Researcher: The target is a PadR family transcriptional regulator from a Chloroflexota bacterium: MIYHLVIYGEKMKNSGRPLSEQTYFILLSLQSASKHGYAIVRDVQSLSKGRVTLSVSTLYTTLKRLLDDGWIRLLDEVSEGPGKPRKVYEITNKGGNILIAEIQRLDTLVSAARLRGVEGLA

The starting nanobody, numbered sequentially, is: QVQLQESGGGLVQPGGSLRLSCIASGRTLGLFVTGWFRQVPGKERTFVSGILWAGGNTYYVNSVKGRFTISRDRAKNTVYLQMNSLKPEDTAVYYCAAINIFTKKEYWGQGTQVTVSS

Computed backbone of the complex, before any changes:
């Protein structure tokens, strides 16, 4: 019981800015595993139920911004096999904290709606 | 579902060290706070250390700060507790826990005994 208050109390102080849905789903995709760009696009499409479809140019523009902000990083991946070298992306601790803050913000919005009697929400 | 399996407990002399491991299976821990609790017979389970999986933020009860270090390995879905400068009062059963930050659902391991005595 008391450990819940200590852990969650510190997290509840963070006020996060809303993420675009593109950024949100990219970070959500990377939170479980590092992966290359194609895998990110597929995972984002699946997680969003098809609502977010990233063009190649939009993906890499967004990834560049996330790299520059320090929310993700490149893993050093050496490919000696046939084909092209693959850039593999990994969420950083900073990016992870941004993602968790956004999830907590969204949870607050849903909780507020439930308190106003929006029936059927779990 | 998340299943947690602890290992690394044992008997050690005061001043010694142990490293506890907790391997999670069933799903990734990305939306969890994970960590360690301990229990002395006849007393309530108490918080020792925790790590926010996604951000890597760490938390410790004051009595273990500077002696214990929590860490995790994303690829192995594993959380560790390095326990240095062990004292007799650290003797307890240590439990691994994972708590979903959304649902607040708790998952617990079976515990591993740590005994610090001369």
């Amino acid at each position: 019981m008391i450990y819940h208050l200590v852990i969650y109390g510190e997290k509840m102080k963070n006020s996060g800015r809303p993420l675009s849905e593109q950024t949100y789903f990219i970070l959500l995709s990377l939170q479980s595993a590092s992966k290359h760009g194609y895998a990110i696009v597929r995972d984002v499409q699946s997680l969003s139920k098809g609502r977010v479809t990233l063009s190649v140019s939009t993906l890499y523009t967004t990834l560049k911004r996330l790299l520059d902000d320090g929310w993700i990083r490149l893993l050093d991946e050496v490919s000696e096999g046939p084909g092209k070298p693959r850039k593999v992306y990994e969420i950083t601790n900073k990016g992870g904290n941004i993602l968790i803050a956004e999830i907590q913000r969204l949870d607050t919005l849903v909780s507020a709606a439930r308190l106003r009697g929006v029936e059927g929400l779990a | 579902q998340v299943q947690l399996q602890e290992s690394g407990g044992g008997l050690v002399q005061p001043g010694g060290s142990l490293r506890l491991s907790c391997i999670a299976s069933g799903r990734t821990l990305g939306l969890f706070v994970t960590g360690w609790f301990r229990q002395v017979p006849g007393k309530e389970r108490t918080f020792v250390s925790g790590i926010l999986w996604a951000g890597g933020n760490t938390y410790y009860v004051n009595s273990v700060k500077g002696r214990f270090t929590i860490s995790r390995d994303r690829a192995k879905n594993t959380v560790y507790l390095q326990m240095n400068s062990l004292k007799p009062e650290d003797t307890a059963v240590y439990y691994c826990a994972a708590i979903n930050i959304f649902t607040k659902k708790e998952y617990w391991g079976q515990g591993t005994q740590v005994t610090v005595s001369s």

Modeller: All structures and binding outcomes here are computed predictions, not measurements.

Researcher: What about G30→Y + I99→Q + F102→W? The binder's G30 grazes target Q31 and I100, while I99 and F102, in CDR3, rest on target Y3 and D107.

Modeller: The variant is computed to be unfavorable. Y30 reaches target L28, Q99 hydrogen-bonds to the target's Y3 backbone, and W102 meets target I103 and L106. Binder T28 loses target S32, but the contacts don't clearly explain the decline.

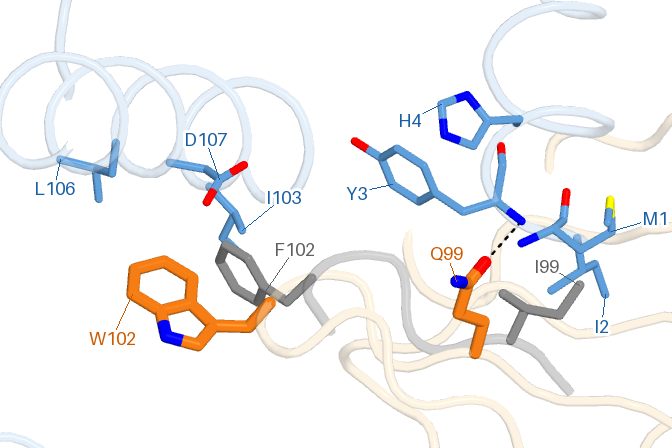
I99→Q and F102→W near target Y3, I103 and L106, with old side chains gray, new ones orange and target residues blue. Only one of the repeated predictions is pictured each time, with dashes for its possible hydrogen bonds; the text follows the consensus of the predictions, so the two can differ.

Researcher: And L52→K + Y59→W + F102→M? In CDR2, L52 lies against target I100 and Y59 against target E10; F102 meets target D107.

Modeller: This is far less likely to bind, by the model, and has no reliable placement. Putting lysine's charge against a hydrophobic isoleucine may be costly.

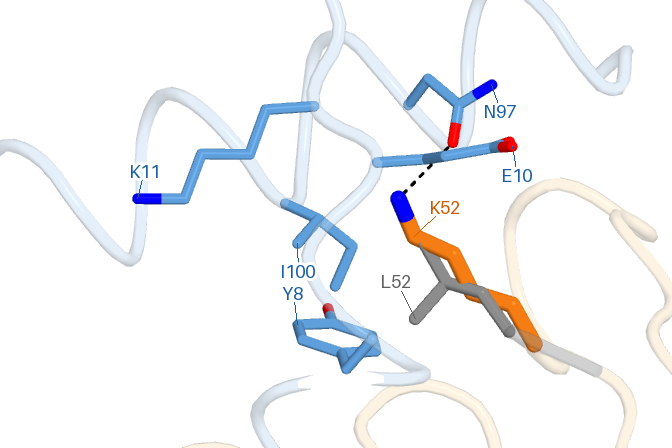
L52→K near target E10, N97 and I100.

Researcher: Take L31→F + G55→S + N57→E. CDR1's L31 brushes target Q31, I100 and I103, G55 skims target N93, G96 and N97, and N57 hydrogen-bonds to that N97.

Modeller: The set is computed to be unfavorable, with an uncertain pose. Glutamate lacks asparagine's hydrogen-bond donor, which might contribute.

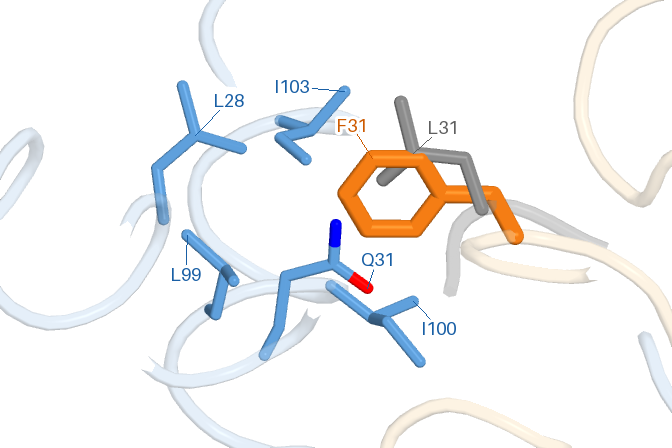
L31→F near target L28, Q31 and I103.

Researcher: How about T28→S + N57→G + F102→L? These binder residues contact target S32, N97 and D107, respectively.

Modeller: By the model, binding is less likely. L102 finds target I103, but S28 makes only light contact, and G57 has no side chain to bond with target N97. The pose shifts, and binder Y59 and I99 lose their packing, perhaps because an anchor is gone.

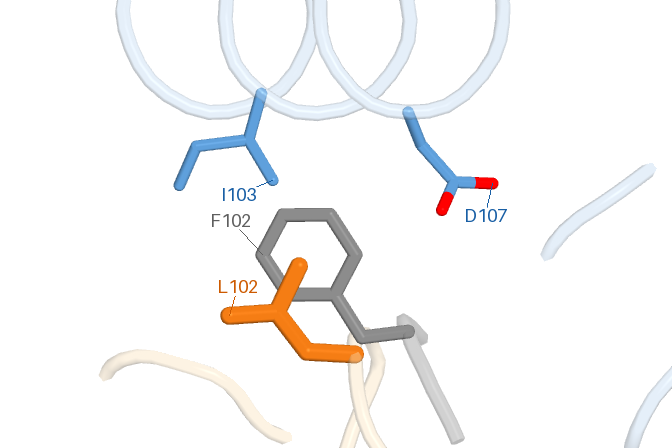
F102→L beside target I103 and D107.

Researcher: Consider A54→H + N57→Q + F102→I. A54 sits against target G96 and I100, N57 bonds to target N97, and F102 meets target D107.

Modeller: These are computed to be strongly unfavorable, leaving no dependable pose. Glutamine keeps the amide, but its extra length may misplace it.

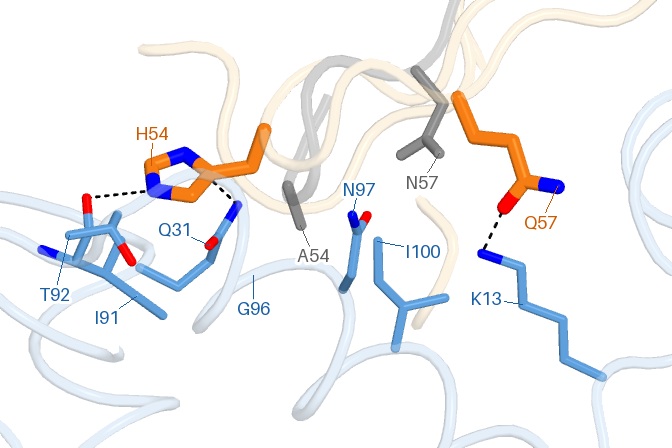
A54→H and N57→Q near target G96, N97 and I100.

Researcher: What of L52→I + G55→H + G56→A, all in CDR2? L52 contacts target I100, both glycines graze target N93, and G55 also skims target G96 and N97.

Modeller: The variant is much less likely to bind, by the model, which cannot place it confidently. Histidine may crowd the target helix, or isoleucine's branching may fit poorly.

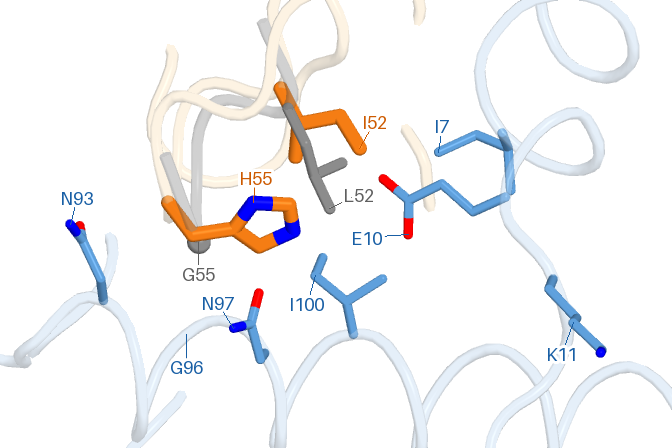
G55→H and L52→I near target N93, N97 and I100.

Researcher: Then G55→L + K104→R + E106→R? G55 lies by target N93, G96 and N97, while K104 and E106 in CDR3 lightly touch target Y8 and Y3.

Modeller: It is computed to be very unfavorable, with no settled pose. Glycine allows close approach and unusual backbone angles, and position 55 may need either.

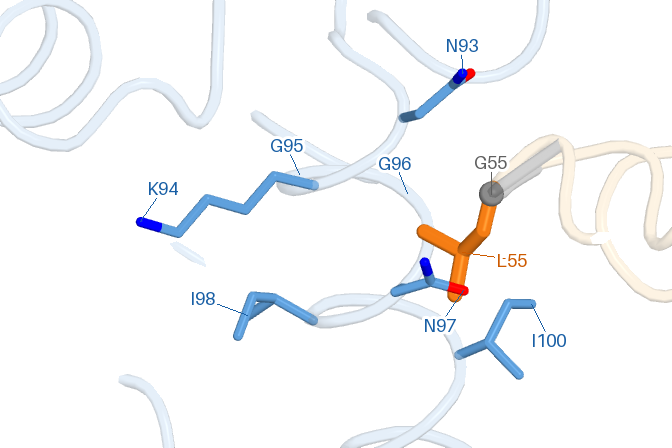
G55→L overlaid on the baseline pose, beside target N93, G96 and N97.

Researcher: And I99→M + F102→M + E106→H? I99 leans on target Y3, which E106 just reaches, and F102 leans on target D107.

Modeller: By the model, binding is about equally likely, so the baseline stays. M99 moves to target I2, which H106 brushes, and M102 only grazes target I103. The aromatic ring at 102 therefore seems dispensable.

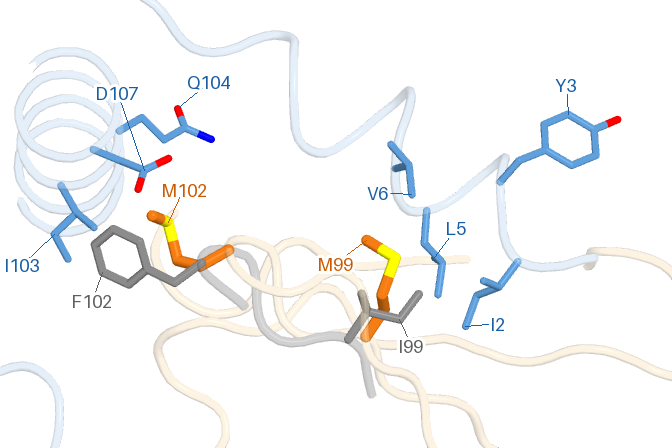
I99→M and F102→M near target I2, Y3 and I103.

Researcher: How does G30→T + G56→D + E106→K fare? The originals make slight contacts: G30 with target Q31 and I100, G56 with target N93, and E106 with target Y3.

Modeller: It is computed to be highly unfavorable. With no trustworthy pose the cause is unclear, though replacing two glycines could strain the loops.

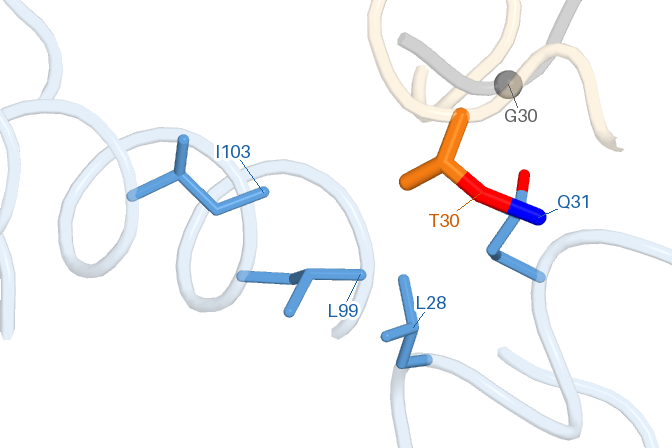
G30→T near target L28, Q31 and I103.

Researcher: What about G30→Y + N57→H + E106→L? G30 skims target Q31 and I100, N57 bonds to target N97, and E106 brushes target Y3.

Modeller: That is less likely to bind, by the model. Y30 lies against target L28 and Q31, and H57 keeps the hydrogen bond, but L106 makes no lasting contact. The pose moves and binder Y59 leaves target E10, so the bond alone seems insufficient.

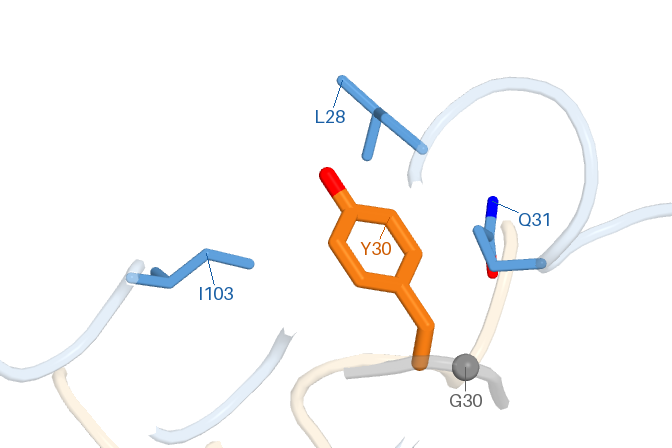
G30→Y beside target L28 and Q31.

Researcher: Take G56→A + Y59→R + F102→V. G56 grazes target N93, Y59 rests on target E10, and F102 on target D107.

Modeller: The combination is computed to be favorable and becomes the baseline. A56 still grazes target N93, V102 brushes target I103, and R59 lies along target V6 and Y8. Binder L52 gains target I7, and binder I101 gains target Y3 and I103. A smaller residue at 102 may let its neighbor settle in, though no replacement is isolated.

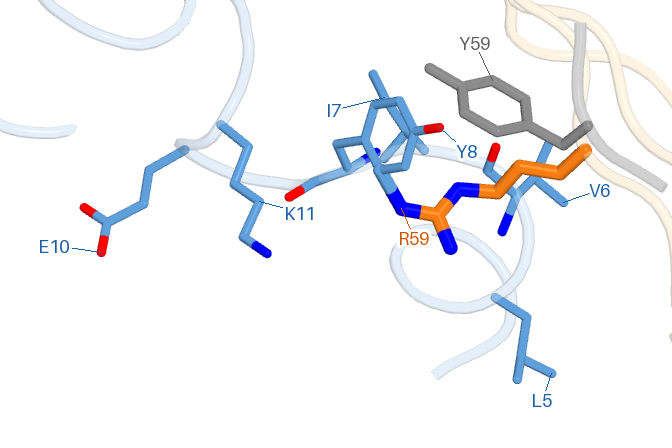
Y59→R near target V6, Y8 and E10.

Researcher: From there, L31→V + R59→Y + E106→I? L31 now packs against target L28 and Q31, R59 against target V6 and Y8, and E106 against target I2.

Modeller: Binding is far less likely, by the model. V31 and Y59 make only glancing contacts, I106 makes no steady one, and binder F37, L52 and I99 lose target I2, I7 and Y3. Valine may be too short to fill leucine's place.

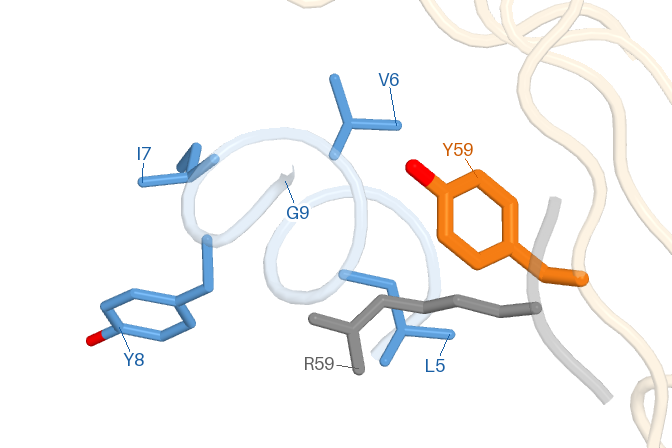
R59→Y near target V6 and Y8.

Researcher: And G30→L + I51→L + G55→E? G30's backbone hydrogen-bonds to target Q31, CDR2's I51 brushes target V6, and G55 skims target N93, G96 and N97.

Modeller: This is computed to be strongly unfavorable, and the placement is unreliable. Again, there may be no room for a side chain at 55.

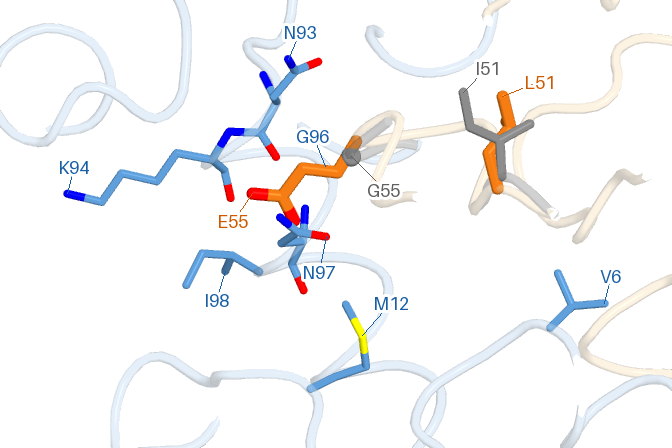
G55→E and I51→L overlaid on the baseline pose, near target V6, N93 and N97.

Researcher: Consider A54→L + R59→Y + N100→H. A54 contacts target G96 and I100, R59 contacts target V6 and Y8, and CDR3's N100 has no stable partner.

Modeller: The variant is more likely to bind, by the model, and is the new baseline. L54 spans target Q31 and G96, Y59 meets target V6 and E10, and H100 stays unengaged. The binder's framework R74 gains a salt bridge to target E90. Leucine plausibly fills space that alanine leaves open. R59→Y appears in both a loss and a gain, so its companions seem to matter.

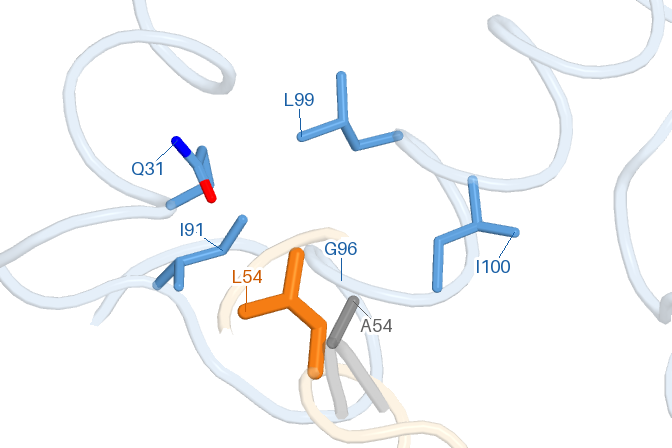
A54→L beside target Q31, I91 and G96.

Researcher: What of W53→F + Y59→V + I99→V? CDR2's W53 has no lasting contact, Y59 rests on target V6 and E10, and I99 on target I2 and Y3.

Modeller: These are computed to be favorable, and the baseline takes all three. F53 remains unengaged, V59 keeps target V6, and V99 keeps target I2. Binder V33 gains target I2 and Y3, and framework F47 gains that I2, although binder L31 and R74 each lose a hydrogen bond. Smaller side chains may let the target's hydrophobic N-terminal segment nestle closer.

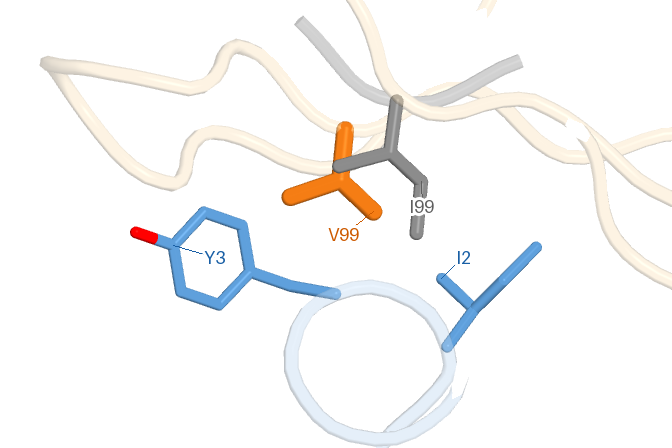
I99→V beside target I2 and Y3.

Researcher: Then L31→G + G55→W + V102→E? L31 lies against target Q31, G55 grazes target N93 and N97, and V102 brushes target I103.

Modeller: By the model, it is much less likely to bind, and no clear pose emerges. Lost packing at 31, bulk at 55 and charge beside an isoleucine could each contribute.

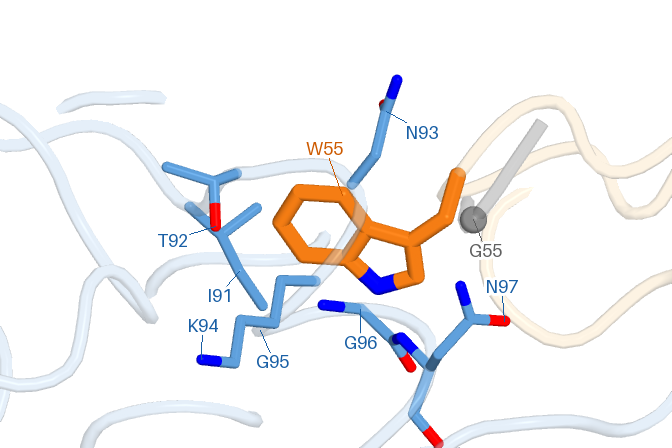
G55→W overlaid on the baseline pose, near target N93, G96 and N97.

Researcher: How about G35→E + G50→P + L52→N? G35 in CDR1 and G50 in CDR2 graze target I2, G50 also target V6, and L52 rests on target I100.

Modeller: The variant is computed to be very unfavorable. E35 hydrogen-bonds to target H4, N52 bonds to target Y8 and N97, and P50 meets target I7. But the pose shifts, and binder V33 loses target I2, Y3 and V6. The new polar bonds apparently cannot make up for that hydrophobic packing.

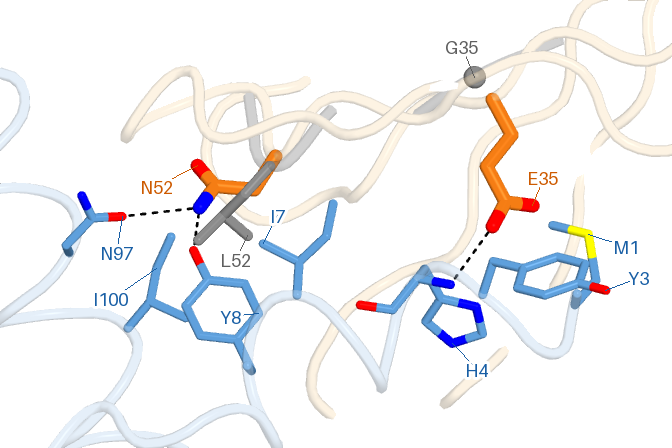
L52→N and G35→E near target H4, Y8 and N97.

Researcher: And L52→E + N57→D + I101→V? L52 contacts target I100, N57 meets target E10 and bonds to target N97, and I101 lies against target Y3, I100 and I103.

Modeller: Binding is far less likely, by the model, with no credible pose. Two new acids near target E10 may be repelled, and valine offers less hydrophobic surface.

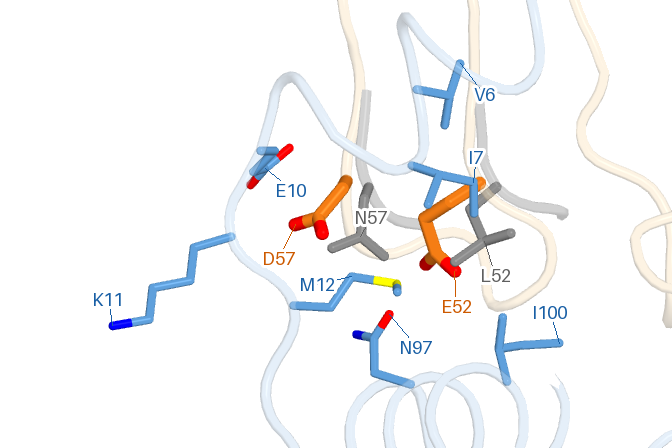
N57→D and L52→E overlaid on the baseline pose, near target E10, N97 and I100.

Researcher: Which design is best overall?

Modeller: The one carrying W53→F + A54→L + G56→A + Y59→V + I99→V + N100→H + F102→V. It has a confident predicted interface and is far more likely to bind than the start, by the model. Its sequence is: QVQLQESGGGLVQPGGSLRLSCIASGRTLGLFVTGWFRQVPGKERTFVSGILFLGANTVYVNSVKGRFTISRDRAKNTVYLQMNSLKPEDTAVYYCAAVHIVTKKEYWGQGTQVTVSS

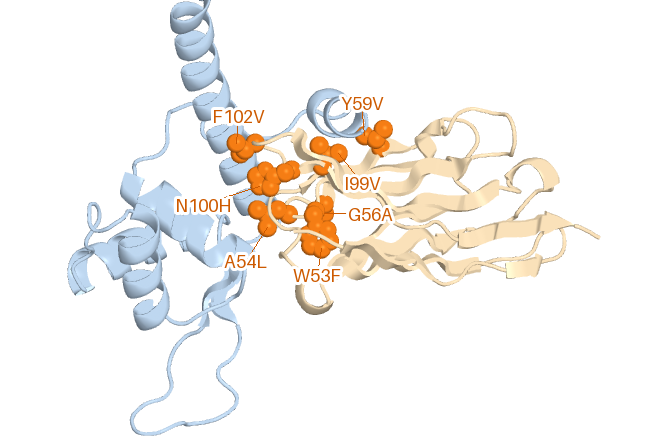
The final complex, with the target pale blue, the binder pale orange and side chains that differ from the start as orange spheres.

Researcher: What does this target want from a binder?

Modeller: The predictions favor hydrophobic cover for two target patches. The N-terminal segment, from I2 to I7, takes binder V33, F37 and F47, with compact valines at 59 and 99. The helix bearing target G96, I100 and I103 takes binder L52, L54 and I101, with L31 against nearby target Q31.

Polar binder residues complete the modelled interface: N57 bonds to target N97, R72 to target N93, and the T58 backbone to target E10, while K104 pairs with target D107.

The predictions also favor keeping binder G30, L31, L52, G55 and N57, since every variant replacing one fares worse, though always alongside other replacements. They weigh against side chains at 55, polar or charged residues at 52, and trading hydrophobic packing for extra hydrogen bonds.